# A minibinder against a YodL-like protein

The starting design is an 84-residue helical minibinder that lays its first two helices across the YodL-like protein of Bacillus coahuilensis.

Target: MWEKVAQKTFFEYELTLYQTEQFGDKKGYQLVHRDTILGSTHDFALEVLYKMLNVQDSIPADYKGRYVSTGDIVQIDEGRKGSTFYRLEVGGWNRINRIHLR

Starting design: MPEAYRPVLEIFVRFARSHGGNEGFYRIQIEVILDEFFEELREVILEEDPDISEEELEEFLREGREEMRREFLRALEEVMRERQ

Computed backbone of the complex, before any changes:
């Protein structure tokens, strides 16, 4: 029945988006946006952030970053569980080591 | 069907009341919640009724998705009105 779907749990994730000054740079990442996003998994939270910053009506008025594109890094904070880092690559978001956030 | 998504609706409403995002952000959040919910629902239906036709399944999911979207958008309108 529908009970299995009703047990799905959603969390508030803290996402921080980092971009380099120029597309293609490998270092010089700067914080360009931070937000709280609802999702059941990291993948869905990342999808919300991507869409939010690529659709004109949803972009915060004070956002100064580029459209989210390959090379961008997102940190997802889960409090005591720590942080997980993702970089957008051709096939999607890939988990990376924080050392790449230079 | 309302009892299936009522918990998610309550979480969304609490989130929207405490978060300072714009309406465009919440509309995107709703669409992704719908994607998550109906992706899971499709899997559950196929597991419990493997003989369902593709046409029946798609009609069911489409109708349910539109109902759920309407309820979430109505709730969002109320939250946004409260903020004015």

Helix 1 reaches the target's strands at T36 and L38. Helix 2 runs along the target's helical residues F44, V48 and M52 toward its N-terminal W2 and V5. All structures and outcomes here come from computation, and none has been measured.

## Helix 1 and the target's N-terminal region

How does I11P compare with the starting design? It falls far behind in predicted binding. The helix 1 isoleucine rests on target L38, whereas proline only grazes L38 and F10. Binder N22 also loses target S58, so proline may shift the helix in this design.

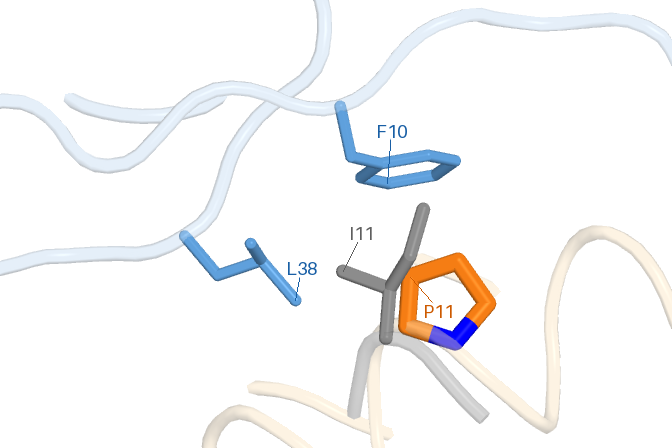
I11P beside target F10 and L38, with the old side chain gray, the new one orange and target residues blue. Each close-up shows one of several predicted models, with close polar atoms joined by dashes; only those that persist from model to model count as bonds in the text.

Should we keep P7R+F37L+E39K? Cut it; predicted binding worsens. Binder positions 7 (helix 1) and 39 (helix 2) go from faint target contact to nothing steady, while L37 still meets target V5. Binder E36 loses a hydrogen bond to the backbone of target S40, but no single mutation can be blamed.

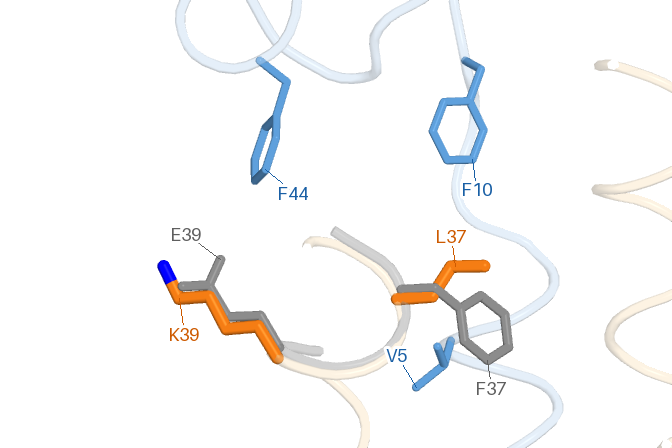
F37L and E39K with target V5, F10 and F44.

True or false: E40D strengthens binding? False; the prediction is essentially unchanged. The shorter acid in helix 2 keeps target V5 and adds a salt bridge to target K8, with no evident benefit.

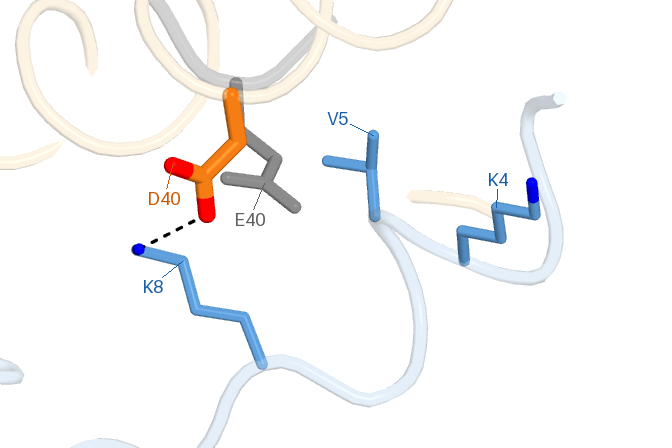
E40D with target K4, V5 and K8.

What is the effect of E3S+F37L+F60Y? Neutral, as modelled. Binder position 3 has no steady target contact either way, and L37 adds target F10 to V5. In helix 3, Y60 gives up target W2, but binder F38 picks it up, perhaps compensating.

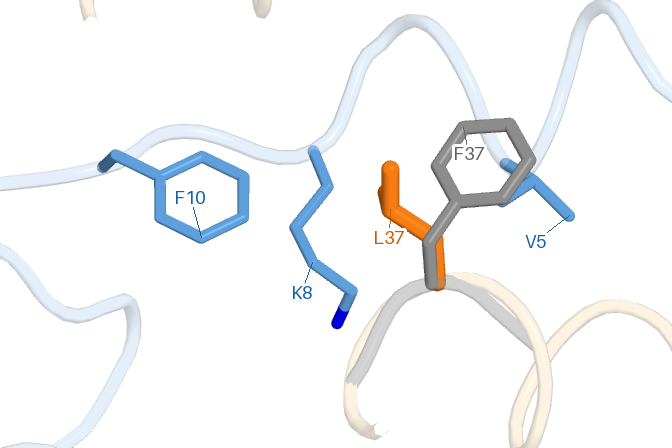
F37L with target V5, K8 and F10.

## The middle of the interface

How does F25Y+E36F+E48D, all in helix 2, stack up against the best design so far? Far behind, by prediction. Y25 trades target I37 for a hydrogen bond to the target's T36 backbone, while binder H19 loses its hydrogen bonds. F36 keeps target F44 but loses F10 and cannot hydrogen-bond to S40. D48 swaps a hydrogen bond to target M1 for a salt bridge to K4. The trial cannot separate these effects.

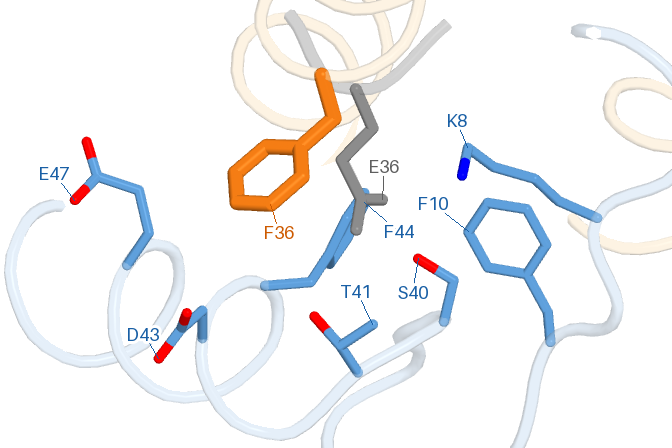
E36F among target residues including F10, S40 and F44.

Is V8L+Q29F+E40L worth keeping? No; predicted binding is far worse, and the complex is too uncertain to read new contacts from. The original residues meet target F10, L38 and V48, and V5, respectively. A ring at position 29 might crowd the interface, but that is conjecture.

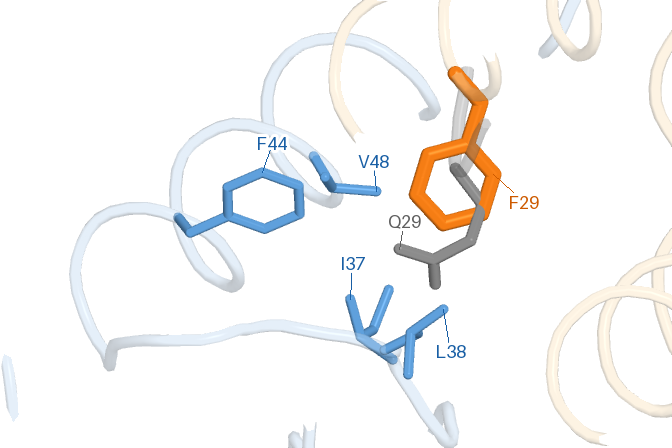
Q29F with target I37, L38, F44 and V48.

Does F15Q+F25A+F37V strengthen binding? No, it is predicted to weaken it greatly. In helix 1, the F15 ring covers target E12, T36 and L38, whereas glutamine offers only a hydrogen bond to the T36 backbone. A25 keeps target M52 but loses I37, and V37 moves from target V5 to W2. Removing three rings together plausibly sacrifices too much buried surface.

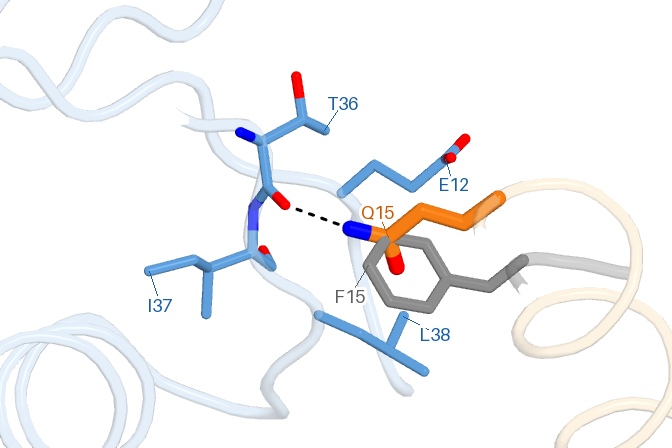
F15Q with target E12, T36, I37 and L38.

How would you characterise V8I+H19K+Q29L? Favourable: predicted binding improves, and all three mutations carry forward. I8 stays on target F10. K19 replaces histidine's hydrogen bonds with a salt bridge to target D35. L29 gives up a backbone hydrogen bond and target V48, and sits against L38 and F44. Charge pairing and a nonpolar fit both make sense here, though neither is isolated.

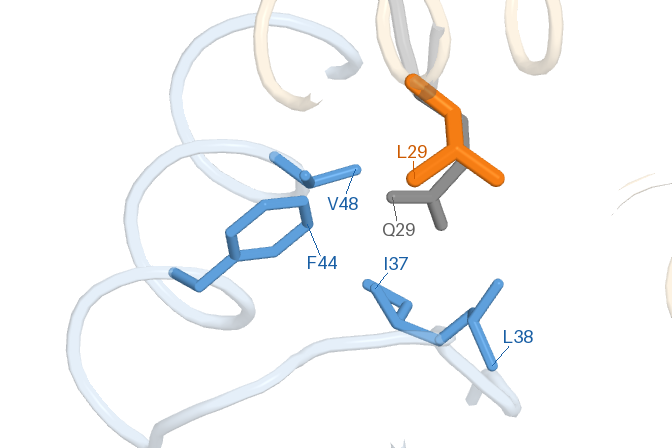
Q29L with target I37, L38, F44 and V48.

## Around the target's W2

Where does F37L alone stand against the best design so far? Roughly level in predicted binding. The helix 2 ring now touches target W2 and V5, while leucine touches V5 and K8. Either hydrophobic side chain seems adequate.

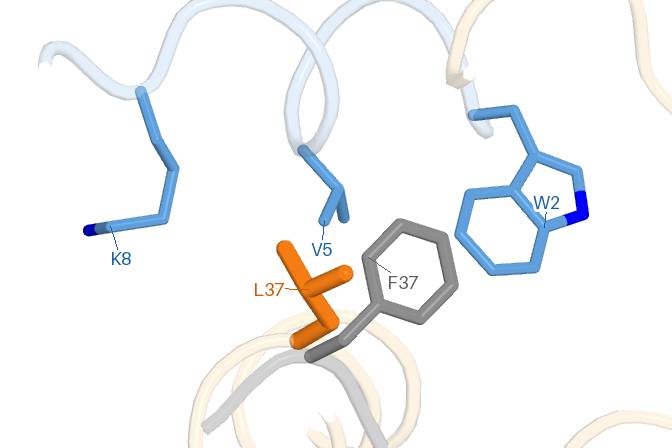
F37L with target W2, V5 and K8.

Keep or cut A4V? It is indifferent; predicted binding is flat, so alanine stays. Both side chains lie against target W2 from early in helix 1, and the extra bulk finds no new partner.

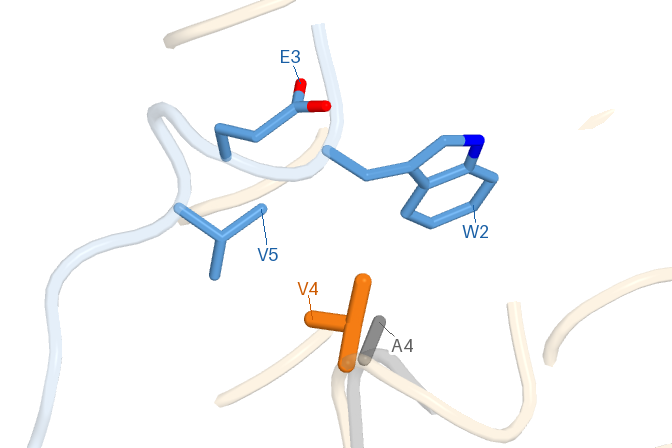
A4V with target W2, E3 and V5.

True or false: M1F+L29V+G64W improves binding? False; it is expected to weaken. At the binder's N-terminus, F1 lets go of target W2. W64 in helix 3 settles against that tryptophan, while binder F37 and F38 lose it. The shorter V29 meets target V48 instead of L38 and F44. Either rearrangement could be costly.

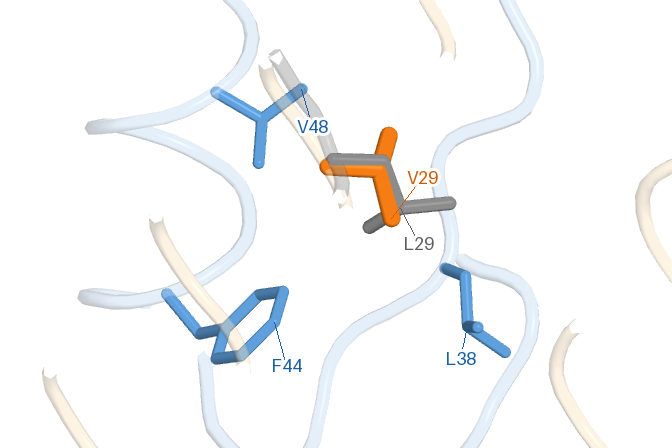
L29V with target L38, F44 and V48.

## The target's strands and the M52 patch

What does F15H do to binding? It is strongly unfavourable in the prediction. Histidine retains target E12, T36 and L38, even hydrogen-bonding to E12, but loses I37, which phenylalanine reaches in this design. As with glutamine earlier, a polar group seems a poor substitute for a hydrophobic ring over these strands.

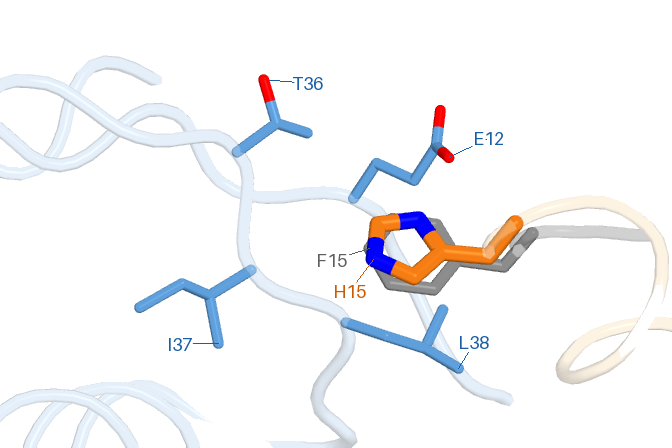
F15H with target E12, T36, I37 and L38.

How does I28M measure up to the best design so far? It trails far behind in modelled binding. From helix 2, isoleucine touches target V48, K51, M52 and V55. Methionine loses V55, and binder V32 loses target E47. The compact, branched side chain may fit this patch better than a flexible one.

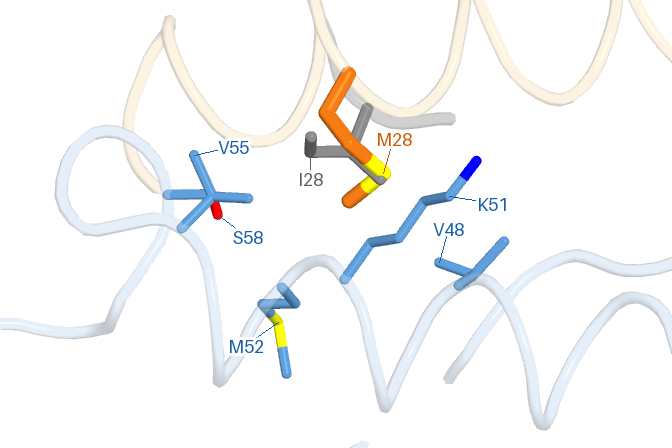
I28M with target V48, K51, M52, V55 and S58.

What is your call on F25Q? Keep it; predicted binding improves, and Q25 carries forward. Phenylalanine touches target I37, V48 and M52, while glutamine touches only M52. Binder N22, in the preceding loop, settles back against target S58. The contacts do not really explain the gain.

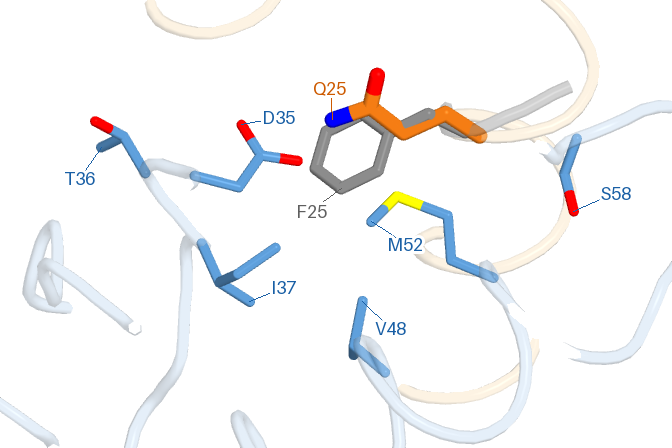
F25Q among target residues including I37, V48, M52 and S58.

## Along helix 2

Is it true that I11P+G24A+E36N strengthens binding? No; predicted binding barely moves. P11 again only brushes target F10 and L38, and N36 keeps target F44 but loses K8 and S40. A24 rests on target D57 and S58, which glycine hardly reaches. Proline's earlier penalty does not recur, perhaps because of A24 or the mutations adopted since.

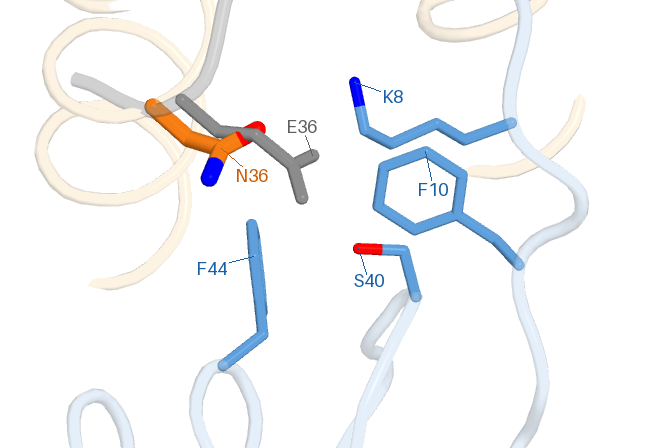
E36N with target K8, F10, S40 and F44.

How should we describe V44D? Unfavourable: predicted binding suffers. Valine lies against target M1 and K4, while aspartate keeps only M1 and forms no salt bridge with the lysine. Binder Y5 and F38 also lose target W2, suggesting that a charge unsettles this largely nonpolar cluster.

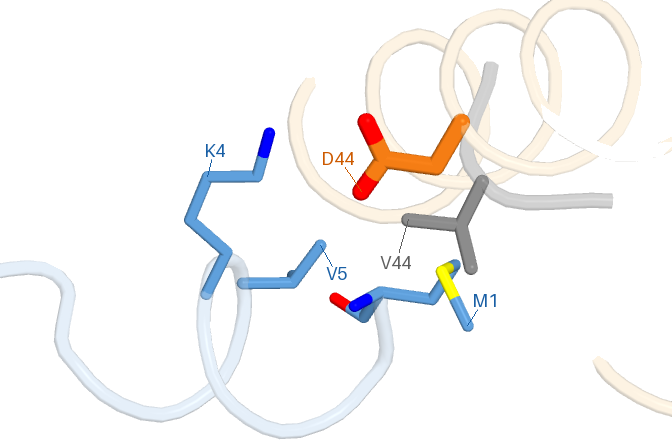
V44D with target M1, K4 and V5.

How does E36N alone fare against the best design so far? About level, as computed. Asparagine holds on to target F44 but drops K8 and the hydrogen bond to S40, and binder N22 loses target S58. Those contacts appear dispensable here.

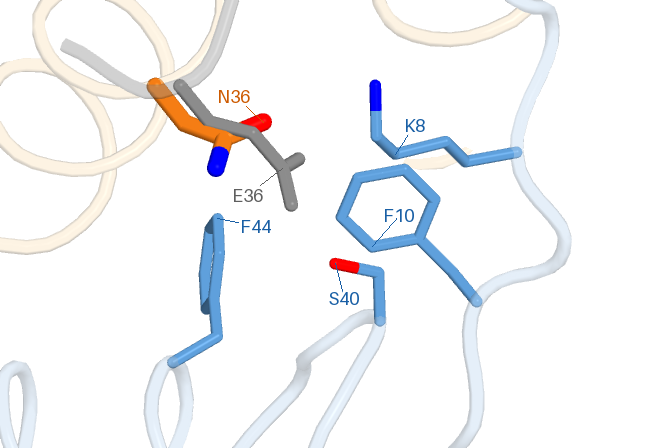
E36N with target K8, F10, S40 and F44.

## The whole interface

The best design overall carries V8I+H19K+F25Q+Q29L. It is predicted to bind better than the start, with a confidently modelled interface.

Final design: MPEAYRPILEIFVRFARSKGGNEGQYRILIEVILDEFFEELREVILEEDPDISEEELEEFLREGREEMRREFLRALEEVMRERQ

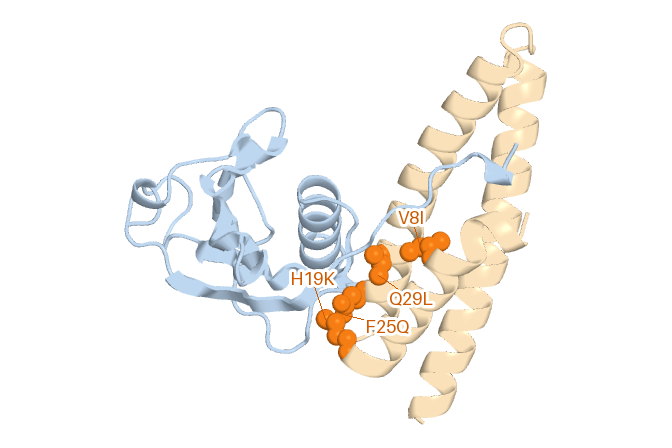
The final complex, with the target pale blue, the binder pale orange and side chains that differ from the start as orange spheres.

The predictions favor a hydrophobic center, with phenylalanine at binder position 15 over the target's strands and isoleucine at 28 against target V48, M52 and V55. Valine at 44 suits the target's N-terminus. Isoleucine at 8 on target F10, lysine at 19 beside target D35 and leucine at 29 on target L38 and F44 are favored as a set. At position 25, glutamine is preferred to phenylalanine.

Binder positions 4, 36, 37 and 40 tolerate conservative mutations, and an added hydrogen bond or salt bridge does not guarantee better predicted binding. The predictions argue against polar residues at 15, methionine at 28 and aspartate at 44, and they make proline at 11 a risk that depends on the rest of the design.